Engineer: A phenylalanine sits amid the strands that form this site on holo-[acyl-carrier-protein] synthase from Thiobacillus denitrificans. The binder is a 74-residue miniprotein.

The target sequence is: MIHGIGTDLLDARRIRAGLARYGEHYADRILAPAEHTRYYASRDPAGFLAKCFAAKEAFAKALGTGLRAPVTLRNIAVMRDAHGKPHIDCAPELTAFLRERGVTAQHVSLSDEGDFVLAFVVLEQSATQED

The starting binder is: MQAYLQKGNYLYVFLVKDNILAMAVFKIENGKLEFIEEPAIKITKEEQEELEKLMKKNDPELIEYAKELFKERS

Computed backbone of the complex, before any changes:
């Protein structure tokens, strides 16, 4: 059962410009702690940030809250599994927030077209009366 | 602009903005979603306007029209 859907389209050139101008501070505003190791190992830091930001925007839209506590850039980590598939890891307070709202599963998709990064998030909820 | 439609065991999520059409496809199986694909293409202004019209009406033709656009460009 669908809880919510969010999408975001982001011009990666804006991220590249911000990173070039402000450096590490720009990245720190977007990154969750769990993302730091992969970010600093990335051969394309601006692309990495663009995907993180777009996914987090899409996540906040799917939830219907916007980016406001506990739904913050730092509380949403965009991770990859062993096969490179993206997934979202939430900080404990965000995990609790999702549980209280009945969210049971999260799906994230990331792609690009030219200089644009595209993110899709689908949140599922259980039919608790029917389960 | 975004919209979504279910057809059969599939969920289609559309994003149309800045002359880009993207379509995320999920399979619905045993009450769960499985991500399948997310193709994206550049579209003309006229194509974007038609897609937005279909999205606003939540028109089932949205899926078939979008598939035709992807087919033309793939």
């Amino acid at each position: 059962m669908i809880h919510g859907i969010g999408t975001d389209l982001l011009d990666a050139r804006r991220i590249r410009a911000g990173l070039a101008r402000y450096g590490e501070h720009y990245a720190d505003r977007i990154l969750a702690p769990a993302e730091h190791t992969r970010y600093y190992a990335s051969r394309d830091p601006a692309g990495f940030l663009a995907k993180c930001f777009a996914a987090k925007e899409a996540f906040a839209k799917a939830l219907g809250t916007g980016l406001r506590a506990p739904v913050t850039l730092r509380n949403i980590a965009v991770m990859r599994d062993a096969h490179g598939k993206p997934h979202i890891d939430c900080a404990p307070e965000l995990t609790a927030f999702l549980r209280e709202r009945g969210v049971t599963a999260q799906h994230v998709s990331l792609s690009d077209e030219g200089d644009f990064v595209l993110a899709f998030v689908v949140l599922e909820q259980s039919a608790t009366q029917e389960d | 602009m975004q919209a979504y439609l279910q057809k059969g065991n599939y969920l289609y999520v559309f994003l149309v903005k800045d002359n880009i059409l993207a379509m995320a496809v999920f399979k619905i199986e045993n009450g769960k979603l499985e991500f399948i694909e997310e193709p994206a293409i550049k579209i003309t202004k006229e194509e974007q306007e038609e897609l937005e019209k279909l999205m606003k009406k939540n028109d089932p033709e949205l899926i078939e029209y979008a598939k035709e656009l992807f087919k033309e460009r793939s």

How does the binder meet that ring?

Analyst: It lays its own strands across the target's, with binder Val13, Leu15, Ala22, Ala24 and Glu38 gathered around the ring, target Phe120. All the structures and binding outcomes here are computed predictions, not measurements.

Engineer: With the starting binder as the template, what do Ala22→Val and Gly31→Glu do together?

Analyst: Ala22, on the third strand, rests against target Phe120, while loop residue Gly31 grazes target Met1 and Glu124. The mutant ranks far lower and has no reliable pose. Branched valine may crowd the ring, though losing a flexible loop glycine could also matter.

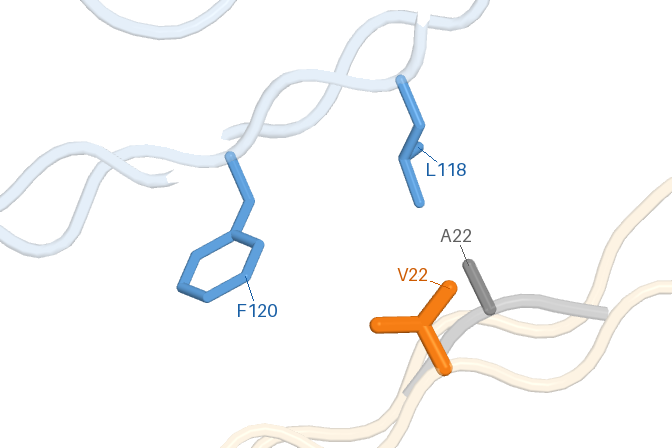
Ala22→Val is shown near target Leu118 and Phe120, with the old side chain gray, the new one orange and target residues blue. Dashes in these pictures mark polar contacts in a single prediction; a bond that most other predictions lack is treated as absent in the text.

Engineer: What about Ala22→Leu alone, at that same contact with target Phe120?

Analyst: It is predicted to destabilize the complex severely, and the binder cannot be placed with confidence. Taken with the valine mutant, this suggests room for little more than a methyl group.

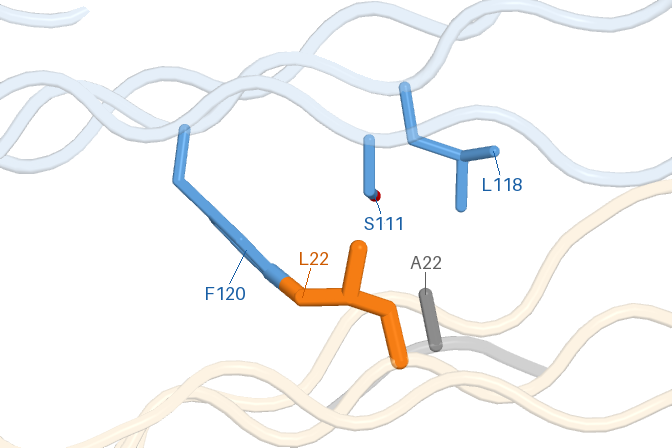
Ala22→Leu appears with target Ser111, Leu118 and Phe120.

Engineer: How does Leu15→His with Glu38→Leu fare?

Analyst: Leu15, on the second strand, touches target Thr7, Leu9 and Phe120. Glu38, on the fourth, lies against target Ser109, Ser111 and Phe120, hydrogen bonding to Ser109 and the Leu110 backbone. The pair scores below the template, with no dependable pose. Histidine brings polarity to a greasy patch and leucine's side chain cannot hydrogen bond, so either could be responsible.

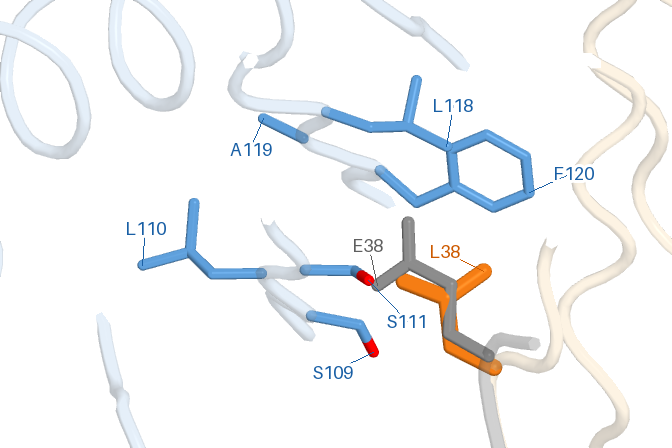
Glu38→Leu is drawn with target residues including Ser109, Leu110, Ser111 and Phe120.

Engineer: And Gln2→Tyr with Val13→Trp?

Analyst: Gln2, on the first strand, hydrogen bonds to target Thr7 and the backbone of Ile5 and Thr7. Val13, on the second, contacts target Ile5 and Phe120. This mutant underperforms badly in silico, and its placement is uncertain. One or both new rings may be too bulky to fit between the sheets.

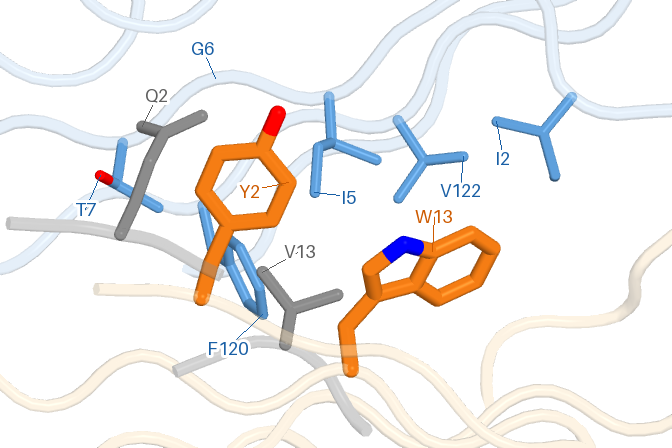
Gln2→Tyr and Val13→Trp are shown near target Ile2, Ile5, Thr7, Phe120 and Val122.

Engineer: What happens with Asp18→Leu?

Analyst: This loop aspartate only brushes target Leu9 and Phe116. The mutant ranks about level, so the template stays. Leucine settles against both hydrophobic residues, while binder Glu38 loses its hydrogen bond to the target Leu110 backbone. The extra packing brings no evident net gain here.

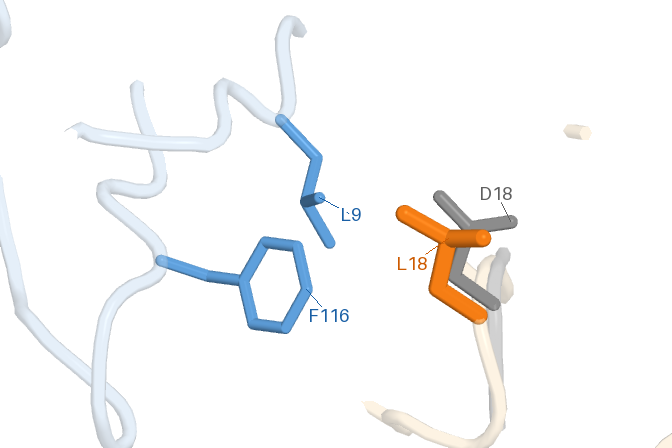
Asp18→Leu appears beside target Leu9 and Phe116.

Engineer: And Ala40→Asn, on the fourth strand?

Analyst: Ala40 leans on target Leu118. Predicted binding is essentially unchanged, and the substitution is not kept. Asparagine only skims target Ser111, Asp112, Glu113 and Leu118, and binder Glu38 loses its packing on target Ser109 and its bond to the Leu110 backbone. The amide seems to fit without finding a partner.

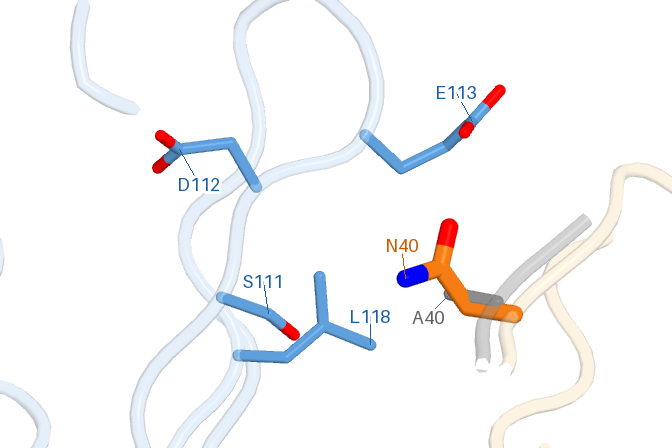
Ala40→Asn is shown with target Ser111, Asp112, Glu113 and Leu118.

Engineer: Glu38→Arg reverses the charge of the residue bonded to target Ser109 and Leu110. What follows?

Analyst: It scores alongside the template, which remains in place. Arginine lies along target Ser109, Leu110 and Ser111, keeping the backbone bond but giving up the Ser109 bond and Phe120 contact. These neighbors are uncharged, which may explain why either charge is tolerated.

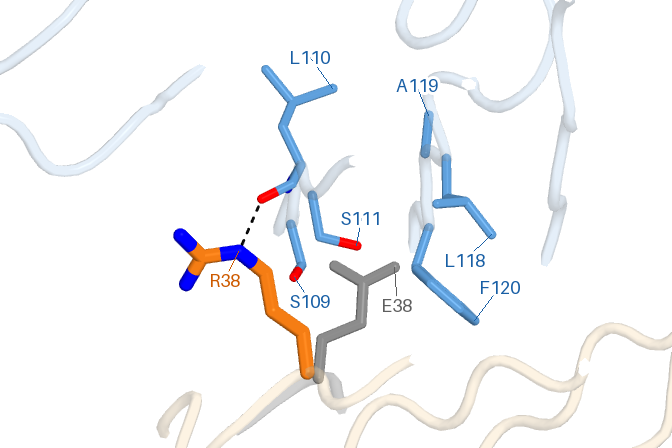
Glu38→Arg is drawn near target Ser109, Leu110, Ser111 and Phe120.

Engineer: What does Gln2→Ser do, given glutamine's hydrogen bonds to target Ile5 and Thr7?

Analyst: The ranking hardly moves, and Gln2 stays. Serine still touches target Thr7 but makes none of those bonds, so they appear dispensable. Polar groups that can bond to water instead often gain little by pairing up.

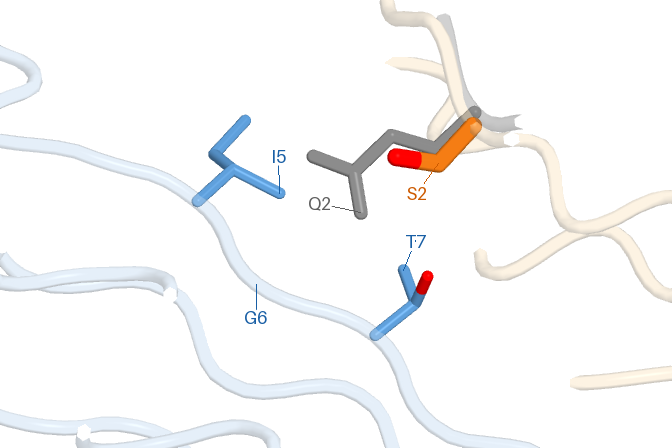
Gln2→Ser appears with target Ile5, Gly6 and Thr7.

Engineer: How about Phe14→Ile together with Ile41→Arg?

Analyst: Phe14, on the second strand, has only glancing contact with target Phe120, as does fourth-strand Ile41 with target Glu113. The mutant performs much like the template in silico and is set aside. Ile14 has no lasting target contact, and Arg41 stays marginal, apparently forming no firm salt bridge. Elsewhere, binder Asp18 gains contact with target Phe116, and binder Glu38 loses its backbone bond to target Leu110.

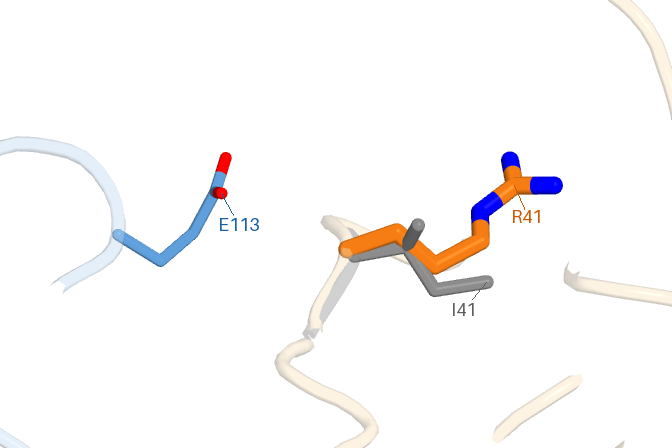
Ile41→Arg is shown beside target Glu113.

Engineer: What about Ala40→Ser, at the contact with target Leu118?

Analyst: It is predicted to stabilize the complex and becomes the template. Serine trades that packing for a hydrogen bond to target Glu113. The backbone of binder Leu33 also gains a bond to target Glu124, while binder Glu38 loses its bond to target Leu110. A small hydroxyl plausibly suits this acidic edge, reaching a carboxylate that asparagine does not engage.

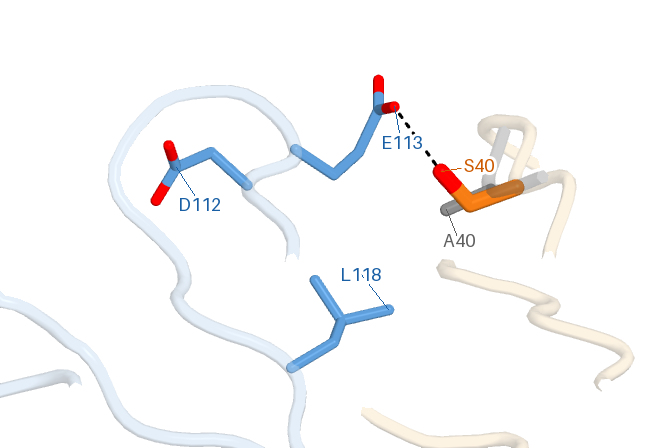
Ala40→Ser is drawn with target Asp112, Glu113 and Leu118.

Engineer: Suppose Val13→Ile is combined with the reversal Ser40→Ala?

Analyst: Val13 touches target Ile5 and Phe120, and Ser40 bonds to target Glu113. The pair ranks about the same, so the template holds. Isoleucine keeps valine's contacts, while alanine loses the bond. Binder Glu38 shifts from target Phe120 toward Ser111 and the Leu110 backbone, binder Tyr4 leaves target Ile2, and the bond to target Glu124 goes. Isoleucine might offset the loss of serine, but the pair cannot establish that.

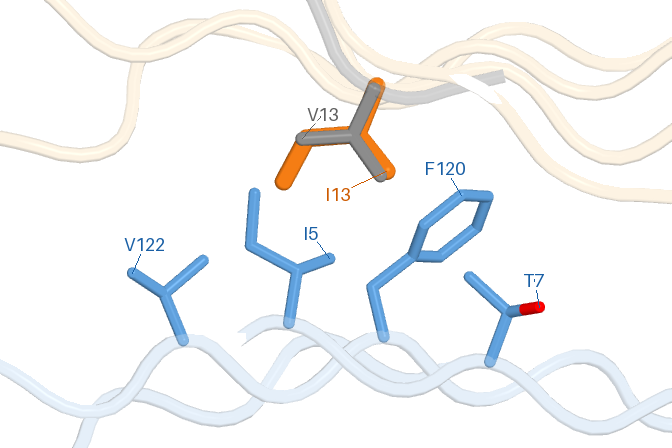
Val13→Ile appears among target Ile5, Thr7, Phe120 and Val122.

Engineer: What comes of Gln2→Tyr with Ala24→Met?

Analyst: Gln2 bonds to target Ile5 and Thr7, and third-strand Ala24 sits against target Phe120. The mutant is predicted to diminish binding sharply, leaving no trustworthy pose. Methionine may overfill the space by the ring. However, both mutants carrying Tyr2 fall far behind, so tyrosine is also a suspect.

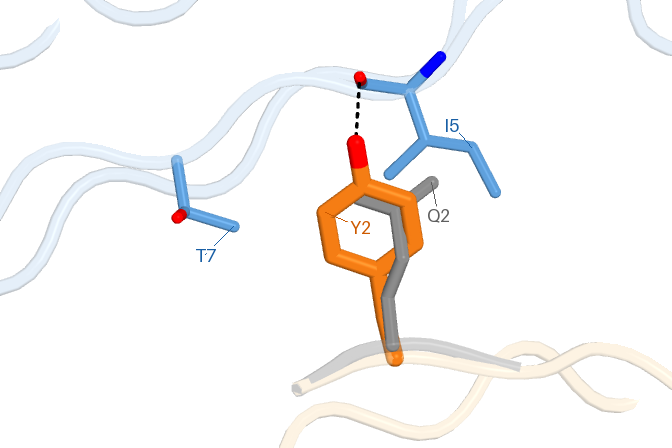
Gln2→Tyr is shown near target Ile5 and Thr7, with the old binder laid onto the new pose.

Engineer: And Asp18→Gly with Ser40→Glu?

Analyst: In this template Asp18 rests on target Phe116, and Ser40 bonds to target Glu113. The mutant scores far below it, with no settled placement. Glutamate may be repelled by target Asp112 and Glu113, and glycine may loosen the loop, but their effects cannot be separated.

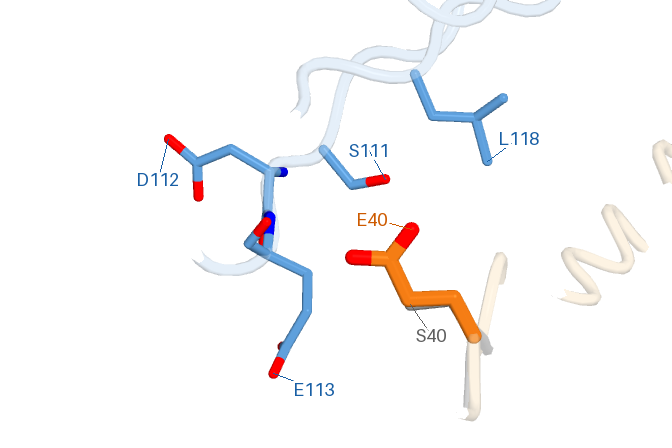
Ser40→Glu is drawn with target Ser111, Asp112, Glu113 and Leu118.

Engineer: What does Ser74→Gln do?

Analyst: Ser74, at the binder's C-terminus, makes no sustained contact with the target. The mutant ranks level and is not carried forward. Glutamine makes none either, probably because it lies too far away.

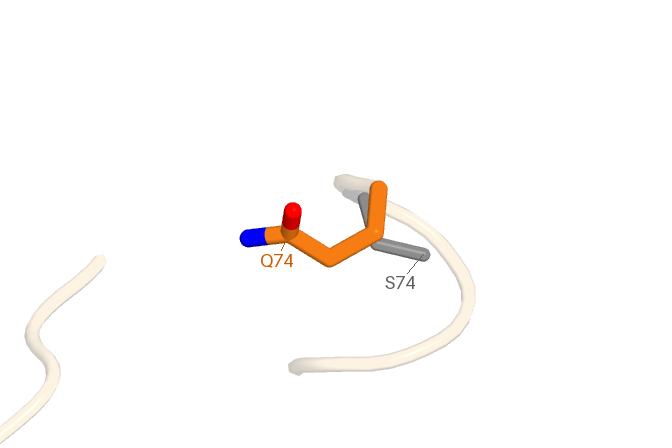
Ser74→Gln is shown with no target residue close enough to draw.

Engineer: How does Asp18→Leu fare alongside Glu38→Thr?

Analyst: Asp18 contacts target Phe116, while Glu38 now hydrogen bonds to target Ser109 and Ser111 and touches Phe120. The pair is predicted to boost binding, and both substitutions enter the template. Leu18 lies against target Phe116, and Thr38 keeps the bond to target Ser109 and the Phe120 contact. Leucine plausibly suits an aromatic neighbor, and threonine offers a hydroxyl and a methyl without a long charged chain. Asp18→Leu alone is neutral on the earlier template, which hints at threonine or the combination, but no mutant isolates Thr38.

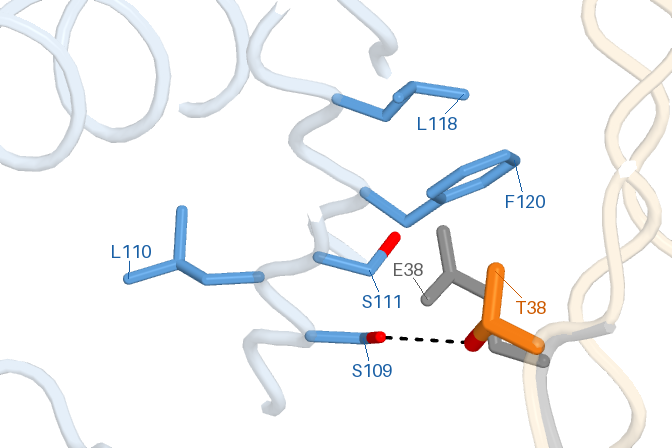
Glu38→Thr appears with target Ser109, Leu110, Ser111, Leu118 and Phe120.

Engineer: What about Gln2→Arg with Lys42→His?

Analyst: Gln2 bonds to target Ile5 and Thr7 and lies against Gly6 and Thr7. Lys42, on the fourth strand, now just reaches target Glu113. The mutant underperforms in silico and is dropped. Arg2 retains only packing on target Thr7, while His42 touches and hydrogen bonds to target Glu113. Since serine loses the same bonds at position 2 without penalty, arginine's bulk or charge, or the removal of lysine near an acid, seems a likelier cause.

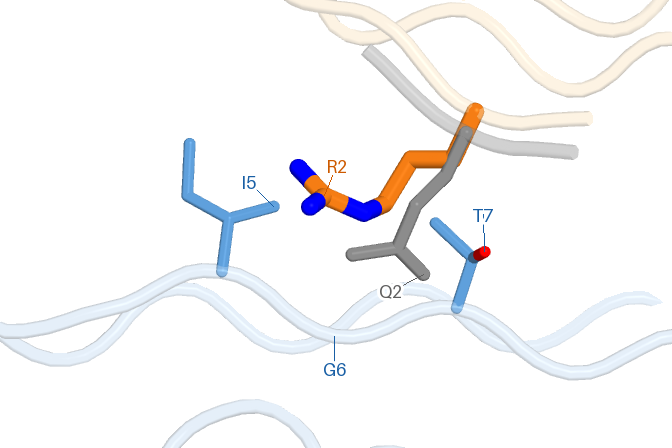
Gln2→Arg is drawn beside target Ile5, Gly6 and Thr7.

Engineer: And Pro39→Leu?

Analyst: Pro39 sits in the fourth strand without any persistent target contact. The mutant ranks higher and becomes the template. Leucine has no such contact either, so the contacts do not explain the result. Proline lacks a backbone NH and fits strands poorly, so replacing it may steady the segment carrying binder Thr38 and Ser40.

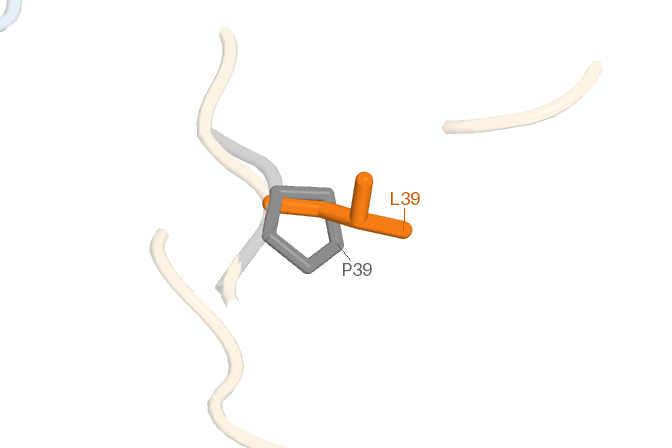
Pro39→Leu appears without target residues, none being near enough to draw.

Engineer: What does Ser74→Gln do on this template?

Analyst: The terminal serine still has no regular partner on the target. The mutant scores about even, and serine stays. Glutamine again finds no partner, consistent with a position outside the interface.

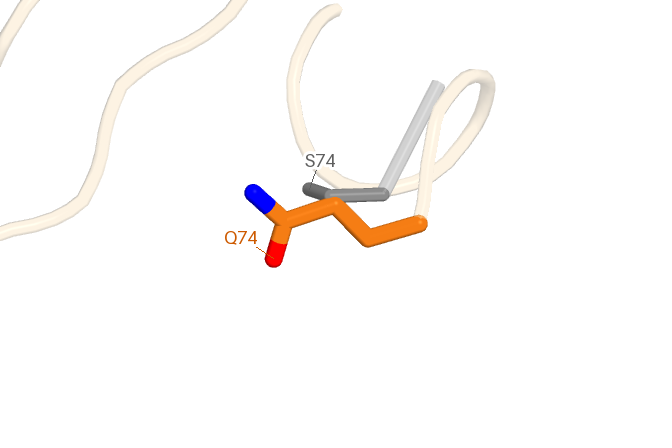
Ser74→Gln is shown with no target residue in drawing range.

Engineer: Which design ranks highest overall?

Analyst: The one carrying Asp18→Leu, Glu38→Thr, Pro39→Leu and Ala40→Ser. It far outperforms the starting binder in silico, and its interface is predicted with confidence.

Its sequence is: MQAYLQKGNYLYVFLVKLNILAMAVFKIENGKLEFIETLSIKITKEEQEELEKLMKKNDPELIEYAKELFKERS

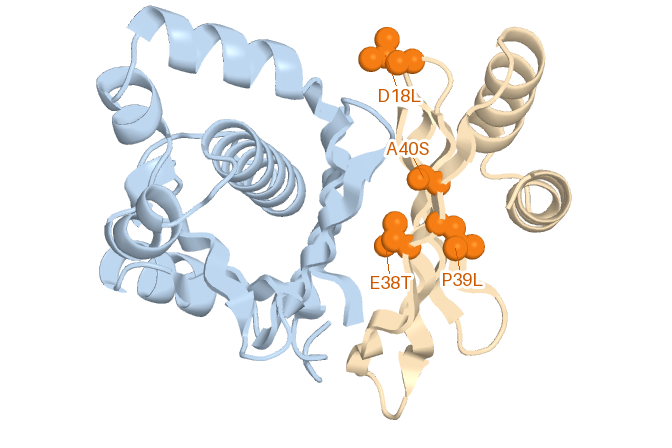
The whole final complex is shown with the target pale blue, the binder pale orange and the side chains that differ from the start as orange spheres.

Engineer: So what does this target want from a binder?

Analyst: The predictions favor a closely fitting hydrophobic sheet over target Phe120, with alanine at binder positions 22 and 24, valine or perhaps isoleucine at 13, and leucine at 15. The case for a small side chain is clearest at 22. On the flanks, binder Tyr4 and Leu11 cover target Ile2, binder Ile20 meets target Leu9 and Phe116, and binder Phe26 and Leu33 cover target His107 and Val122, though no mutant varies these.

Along the polar edge, they favor short hydroxyl side chains, with binder Thr38 bonding to target Ser109 and binder Ser40 to target Glu113. They also prefer leucine to proline between those binder positions and, together with Thr38, a leucine at 18 against target Phe116. Binder position 2 accepts glutamine or serine.

They argue against bulk at binder position 22. Less certainly, because the evidence comes from paired substitutions, they also disfavor large residues at 2, 13 and 24, histidine at 15, and an acid at 40 facing the target's own acids.